# Nanobody substitutions against an Agromyces aureus porin

The target is a porin from Agromyces aureus, possibly a single domain of it.

Target sequence: MIALGSTTAAPAFAATTSTITVEGLQSKCLQVRKVYIQEKYTVGPCVYAGVRIYPNGSNPVYTFTARR

Starting nanobody (VHH), numbered sequentially along the chain: QVQLVESGGGSVQAGGSLRLSCAASGYTGIIYALGWFRQAPGKEREGVAALRLEGGSTYYADSVKGRFTVSLDNAKNTVYLQMNSLKPEDTALYYCAASLRRSPNNLPPSNYDYWGQGTQVTVSA

Structure prediction before any mutation:
Amino acid sequence: MIALGSTTAAPAFAATTSTITVEGLQSKCLQVRKVYIQEKYTVGPCVYAGVRIYPNGSNPVYTFTARR
Amino acid sequence: QVQLVESGGGSVQAGGSLRLSCAASGYTGIIYALGWFRQAPGKEREGVAALRLEGGSTYYADSVKGRFTVSLDNAKNTVYLQMNSLKPEDTALYYCAASLRRSPNNLPPSNYDYWGQGTQVTVSA
């Protein structure tokens, strides 16, 4: 499933850059990012941004910016 | 819930070194930053050092720059505070904290969501 990022709502006429958050390996972030490019977004690079912790391990979190 | 566990505190003479560890476990939201704070008797809790996971940026209070180094062991999701050239003024209860917010300023305590119970550092003259 394509991860949808958090956005801050803005007034009319404001351009917004969304941060798209993808939990998993960098390769998963790159796959999601490719879909955004196909949908004509201007995108930033996938960057390591954080970690989510579970009782039995942890997953990296990558983000990229998307604007259209 | 998330659990932050500090270790490595103790007593040392001025000029000595200590290394603190902070490990996160349990269920969390996304952690974007890990930080070290301290509170001496009669003083407010203050930010000491922080690590922003995006880009690996570090932040230090002026009073500890050049003496303290924050670092991360990615394999263990554990942040360390290497404290060198310790002074009696560094005596405090040291806390680890985790932030679920992507914030440019990582030293104010108000930017942190989860807190450990603290580990005591005592530096004698």

All structures and binding outcomes here come from computational prediction rather than measurement.

## G29->N

With G29->N in CDR1, the nanobody is a much poorer predicted binder than the starting design, which remains the current lead. G29 only grazes target V51 and R52, and the asparagine variant has no reliable placement on the target. Glycine fits tight spaces and allows unusual backbone angles, so the loop may depend on having no side chain here.

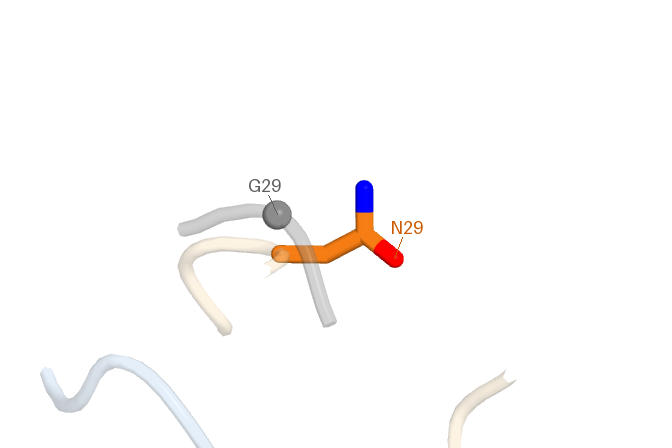
G29->N, with no target residue near enough to draw; close-ups show the old side chain in gray, the new one in orange and target residues in blue. Throughout, dashed lines are the polar contacts of just the one model drawn; the discussion ignores those that don't recur across predictions.

## E54->D

The CDR2 substitution E54->D comes out far behind in the prediction. The binder's E54 rests against target V47 and A49, whereas the aspartate variant finds no dependable binding position. Aspartate keeps the charge but is one methylene shorter, which probably leaves less hydrocarbon to cover these two nonpolar residues.

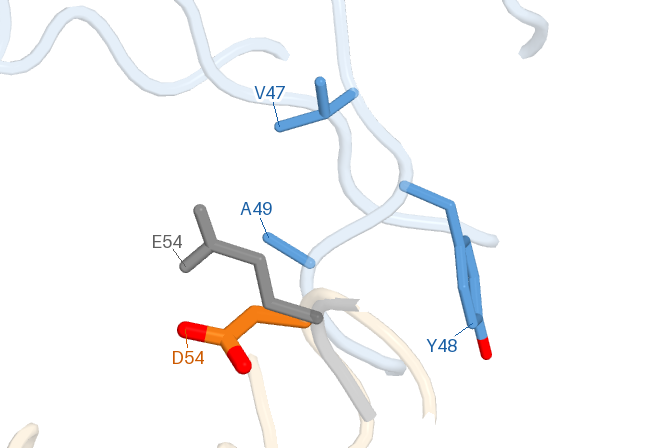
E54->D laid onto the earlier design's pose, with target V47, Y48 and A49.

## Y32->T

Making Y32->T in CDR1 gives a variant predicted to bind far more weakly. The tyrosine has only marginal contact with target T21 and A49, yet with threonine the model cannot settle on a complex. So little contact hardly explains the loss; the ring may also support the binder's own loops.

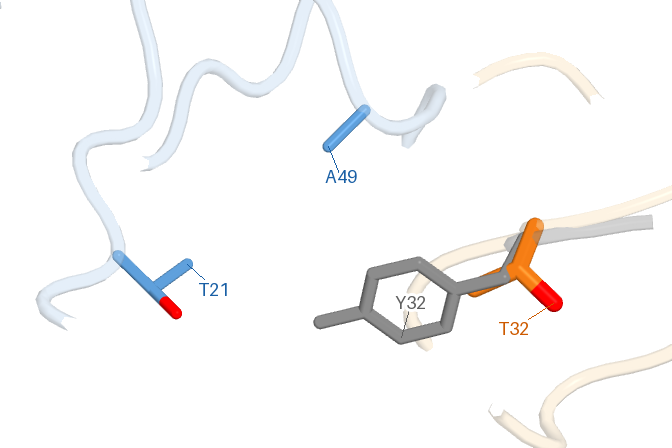
Y32->T beside target T21 and A49.

## G26->V and Y27->F

Together, G26->V and Y27->F in CDR1 fall well behind the lead in the prediction. In the lead, G26 forms a backbone-to-backbone hydrogen bond with target Y54, and Y27 lies against target Y54 and P55. The variant's placement is uncertain. Branched valine could distort the backbone, and phenylalanine lacks the tyrosine hydroxyl, but the two effects cannot be separated.

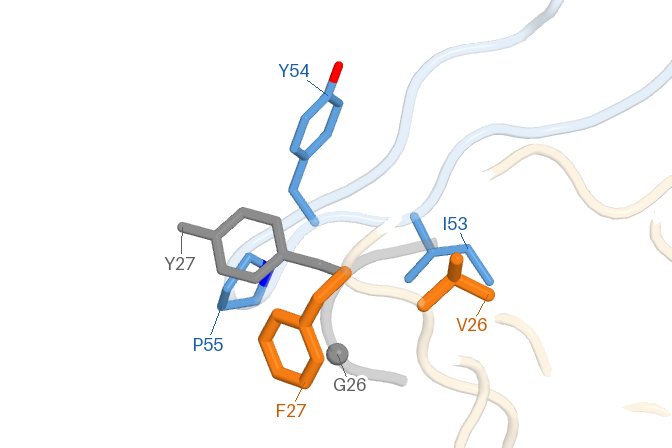
G26->V and Y27->F near target I53, Y54 and P55.

## Y32->G and R102->V

Combining Y32->G in CDR1 with R102->V in CDR3 makes a far poorer predicted binder, with no trustworthy docking. Glycine removes the ring that brushes target T21 and A49, and the short, nonpolar valine side chain cannot reproduce the hydrogen bond from R102 to target T19. Since Y32->T is damaging by itself, losing the tyrosine may be enough to account for this.

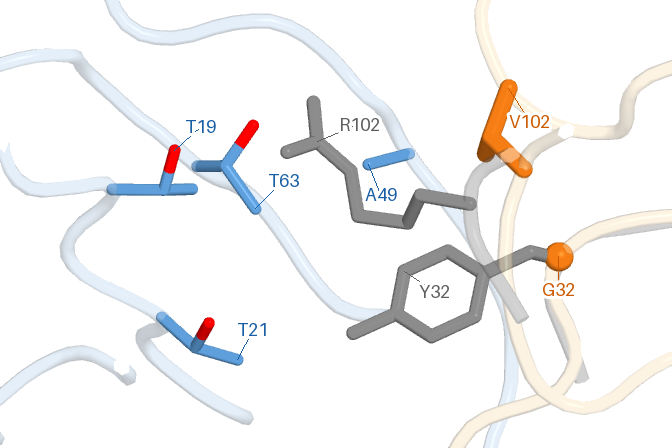
Y32->G and R102->V laid onto the earlier design's pose, with target T19, T21, A49 and T63.

## Y27->H and E54->L

The pair Y27->H in CDR1 and E54->L in CDR2 comes out ahead in the prediction, and this variant becomes the current lead. Both new residues keep their predecessors' partners: H27 sits against target Y54 and P55, and L54 against target V47 and A49. Elsewhere, binder L53 gains contact with target Y48 and binder R102 nestles against target T19, while the side-chain contact between binder I31 and target I53 is lost.

Leucine plausibly suits a nonpolar patch better than a charged glutamate, and histidine offers a smaller, more polar ring. This variant alone cannot assign the gain to either.

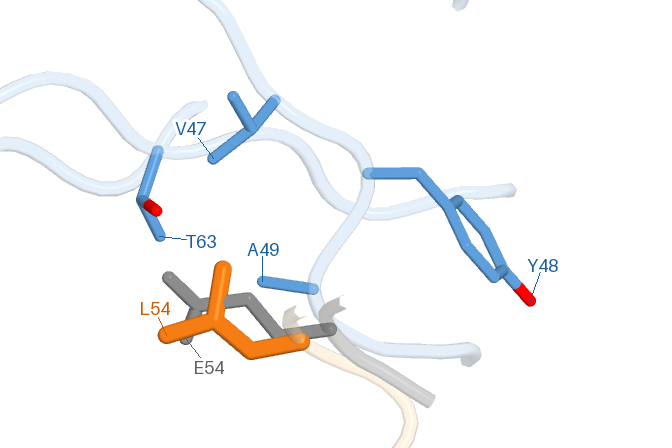
E54->L beside target V47, Y48, A49 and T63.

## G29->D and L53->Y

A variant carrying G29->D in CDR1 and L53->Y in CDR2 is predicted to bind much more weakly than the new lead, and its position on the target is unresolved. In the lead, G29 skims target V51 and R52, and L53 leans on target Y48 and G50. Any attraction between aspartate and target R52 does not rescue the pair. Tyrosine may be too bulky, though filling position 29 is already a likely problem.

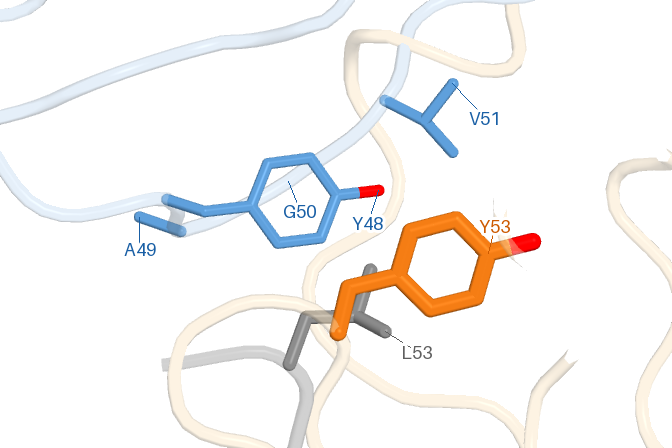
L53->Y laid onto the earlier design's pose, with target Y48, A49, G50 and V51.

## H27->Y

Restoring the original CDR1 residue with H27->Y puts the design far behind in the prediction. H27 contacts target Y54 and P55, while the tyrosine variant has no convincing bound arrangement. This variant is the starting design with only E54->L, so the leucine does not deliver the earlier gain without histidine. Both rings touch the same target residues in the designs that dock, and the contacts do not explain the preference.

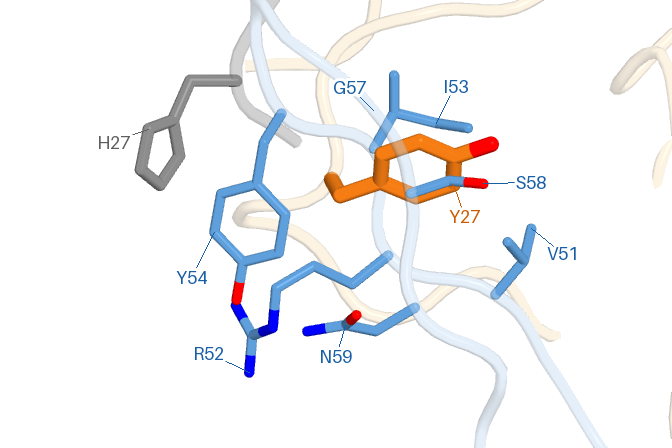
H27->Y laid onto the earlier design's pose, with target V51 to Y54 and G57 to N59.

## G26->V and G29->L

Replacing two CDR1 glycines through G26->V and G29->L yields a much poorer predicted binder. In the lead, G26 pairs its backbone with target Y54, and G29 lies at the edge of target V51 and R52. The variant cannot be placed with confidence. Two added hydrophobic side chains may keep the loop from lying along the target strand, although either could be responsible.

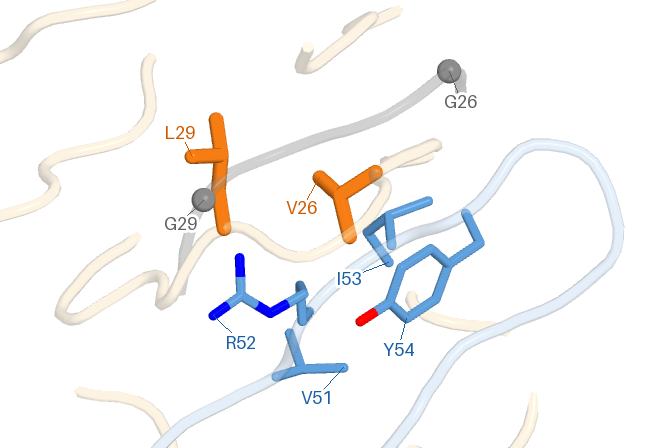
G26->V and G29->L laid onto the earlier design's pose, with target V51, R52, I53 and Y54.

## G26->A and L53->W

The prediction places G26->A in CDR1 with L53->W in CDR2 far behind the lead. No reliable complex emerges to preserve the backbone bond from G26 to target Y54 or the fit of L53 against target Y48 and G50. Alanine adds only a methyl group but restricts the backbone, and tryptophan needs far more room than leucine. Either change could upset the fit.

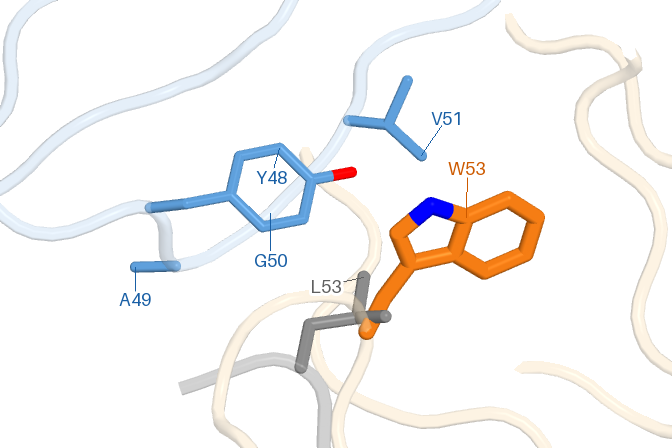
L53->W laid onto the earlier design's pose, with target Y48, A49, G50 and V51.

## G55->I

On its own, G55->I in CDR2 is predicted to bind far more weakly. G55 makes only glancing contact with target Y48, and the isoleucine variant has no well-defined docking. The cause may lie within the binder: glycine often enables a tight turn, and a branched residue could shift the neighbouring L53 and L54 off the target.

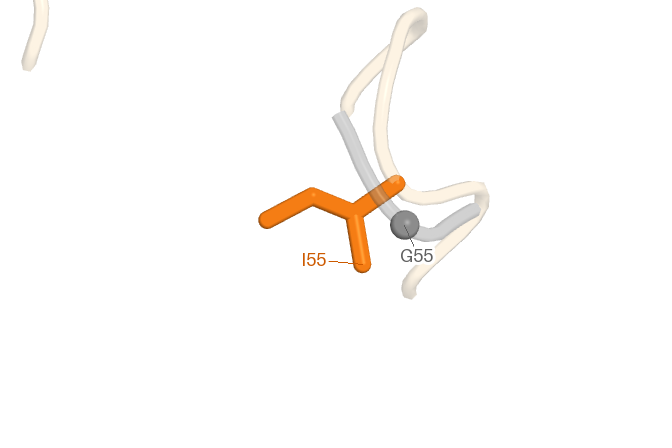
G55->I laid onto the earlier design's pose, with no target residue near enough to draw.

## G29->Y

The CDR1 substitution G29->Y produces a far poorer predicted binder. Glycine's faint contact with target V51 and R52 gives way to an uncertain placement, although an aromatic ring could in principle stack on that arginine. Asparagine, aspartate, leucine and tyrosine all appear here in variants that fall behind, which points to a need for glycine's small size or backbone freedom.

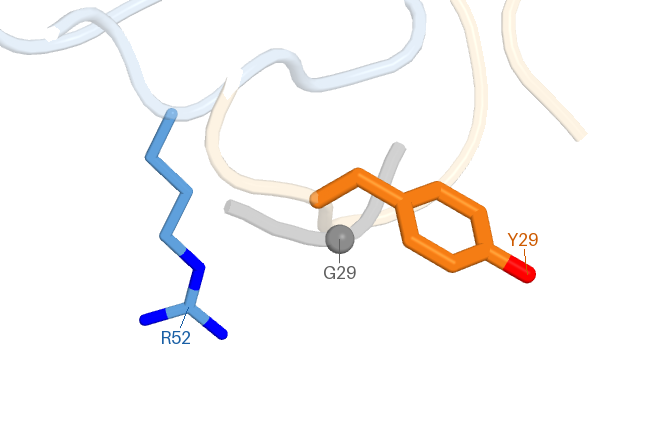
G29->Y beside target R52.

## T28->Y and R102->K

With T28->Y in CDR1 and R102->K in CDR3, the design comes out a long way behind in the prediction and loses its defined position. In the lead, T28 hydrogen-bonds through its backbone to target R52 and I53, makes a further bond to the I53 backbone and rests against that residue. R102 lies on target T19. Tyrosine is unlikely to reproduce threonine's compact bonding geometry, but lysine also lacks arginine's broad, flat tip, and neither change is isolated.

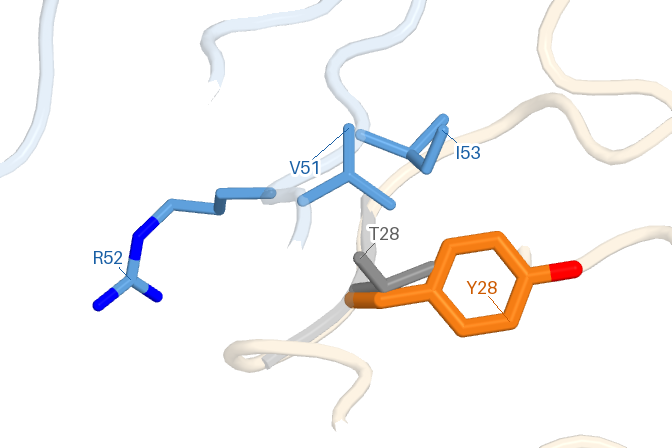
T28->Y near target V51, R52 and I53.

## L54->M

Introducing L54->M in CDR2 gives a better predicted binder, which takes over as the current lead with H27 retained. Leucine touches target V47 and A49, while methionine keeps only A49. Binder L53 also loses contact with target Y48, and binder N74 loses a hydrogen bond to the same residue. These losses do not explain the gain. Methionine is nonpolar, unbranched and flexible, so it may let the loop settle with less strain.

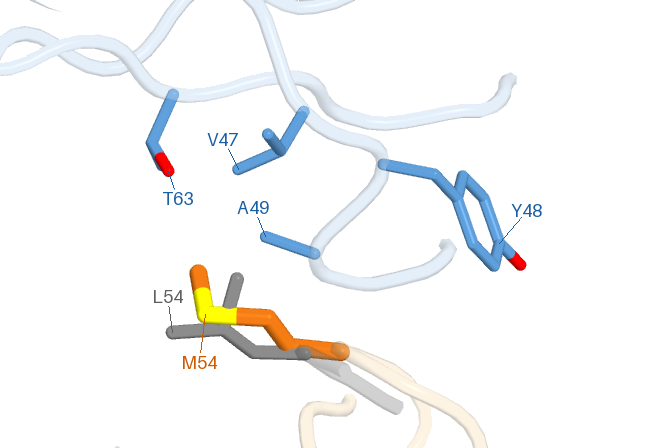
L54->M beside target V47, Y48, A49 and T63.

## Y32->H

Against this lead, Y32->H in CDR1 is predicted to bind much more weakly. Y32 now sits firmly against target A49. Histidine replaces that contact with a hydrogen bond to the A49 backbone, and binder R102 no longer lies snugly on target T19. The new bond apparently cannot make up for the larger ring, which may also help position CDR3.

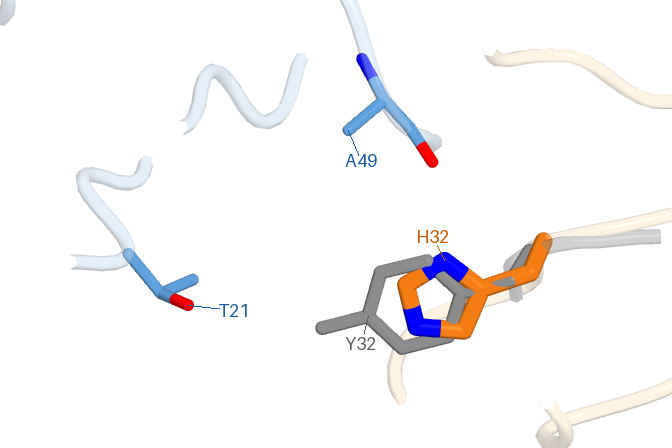
Y32->H beside target T21 and A49.

## M54->Y

The CDR2 substitution M54->Y lands far behind in the prediction. Like methionine, the binder's new tyrosine contacts target A49, and it adds a backbone-to-backbone hydrogen bond with that residue. The contacts therefore give no reason for the drop. Taken with the glutamate, aspartate and leucine variants, it suggests that this site prefers a fairly long, pliable side chain to a short acid or a rigid ring.

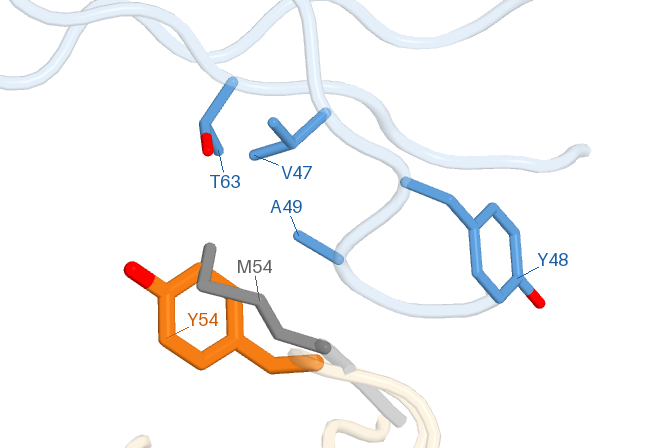
M54->Y beside target V47, Y48, A49 and T63.

## I31->F

Changing CDR1 by I31->F leaves a much poorer predicted binder that the model cannot dock reliably. I31 forms a backbone-to-backbone hydrogen bond with target V51. Phenylalanine has the same backbone groups, so the likely trouble is side-chain shape: branched isoleucine favors an extended strand, while a bulky ring may push the two backbones apart.

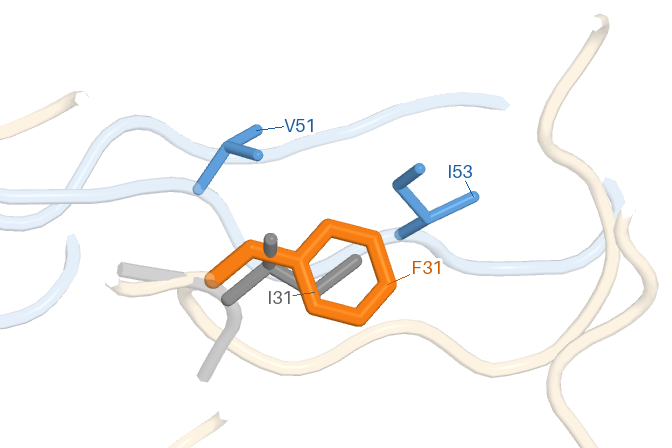
I31->F laid onto the earlier design's pose, with target V51 and I53.

## L53->F and G55->I

The CDR2 pair L53->F and G55->I is predicted to bind far more weakly, with no settled arrangement on the target. In the lead, L53 fits against target G50 and V51, and G55 just reaches target Y48. Because G55->I alone is already very costly in the previous lead, this result says little about phenylalanine at position 53.

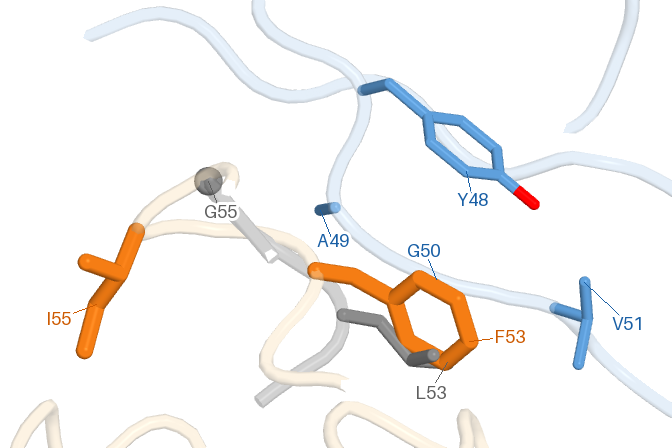
L53->F and G55->I near target Y48, A49, G50 and V51.

## Y32->L

With Y32->L in CDR1, the variant trails the lead by a wide margin in the prediction. The tyrosine ring lies against target A49, whereas the leucine variant has no dependable placement. Hydrophobicity alone seems insufficient. Along with the threonine and histidine results, this suggests that the site needs tyrosine's size and shape, and perhaps its hydroxyl.

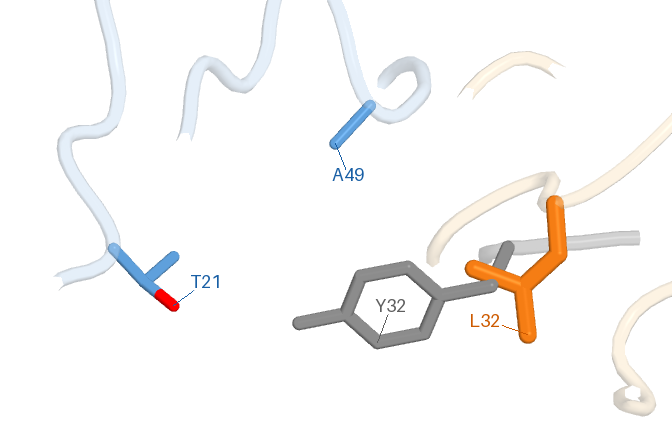
Y32->L beside target T21 and A49.

## The resulting design

The best design overall carries Y27->H and E54->M, the latter reached by way of leucine. It is a far better predicted binder than the starting nanobody, and its modelled interface is moderately confident.

Final sequence: QVQLVESGGGSVQAGGSLRLSCAASGHTGIIYALGWFRQAPGKEREGVAALRLMGGSTYYADSVKGRFTVSLDNAKNTVYLQMNSLKPEDTALYYCAASLRRSPNNLPPSNYDYWGQGTQVTVSA

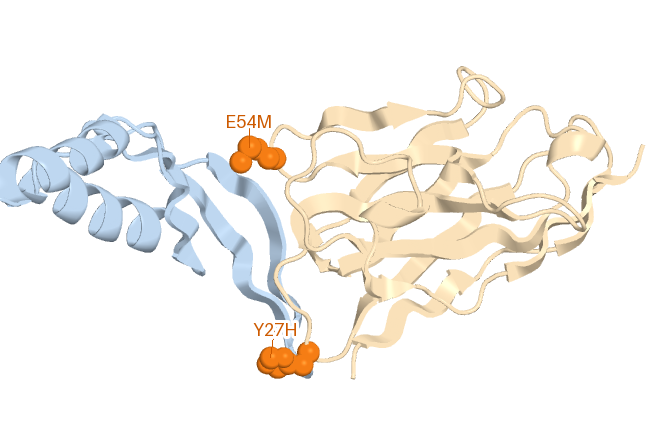
The whole final complex, with the target in pale blue, the binder in pale orange and the side chains that differ from the start as orange spheres.

## What the target wants from a binder

The predictions favor a CDR1 that runs along the target strand and pairs with its backbone: binder G26 with target Y54, T28 with target R52 and I53, and I31 with target V51. Around this pairing, binder I30 contacts target V61, and framework N77 touches target I53 and hydrogen-bonds to target S58. In CDR2, L53 covers target G50 and V51, while R102 in CDR3 bonds to and rests on target T19.

The favored side chains are histidine at binder position 27, against target Y54 and P55, isoleucine at 31, and tyrosine at 32 and flexible, nonpolar methionine at 54, both against target A49. Glycine is preferred at 29 and 55, even though these residues hardly meet the target. G26, T28, L53 and R102 are sensible to keep, but the evidence is weaker because each is changed only alongside another substitution.

The predictions argue against filling the glycine positions, shrinking Y32, putting an aromatic ring at 31 or 54, and placing aspartate at 54. An extra hydrogen bond is no guarantee of tighter predicted binding here, where preserving loop shape and backbone pairing appears to matter more.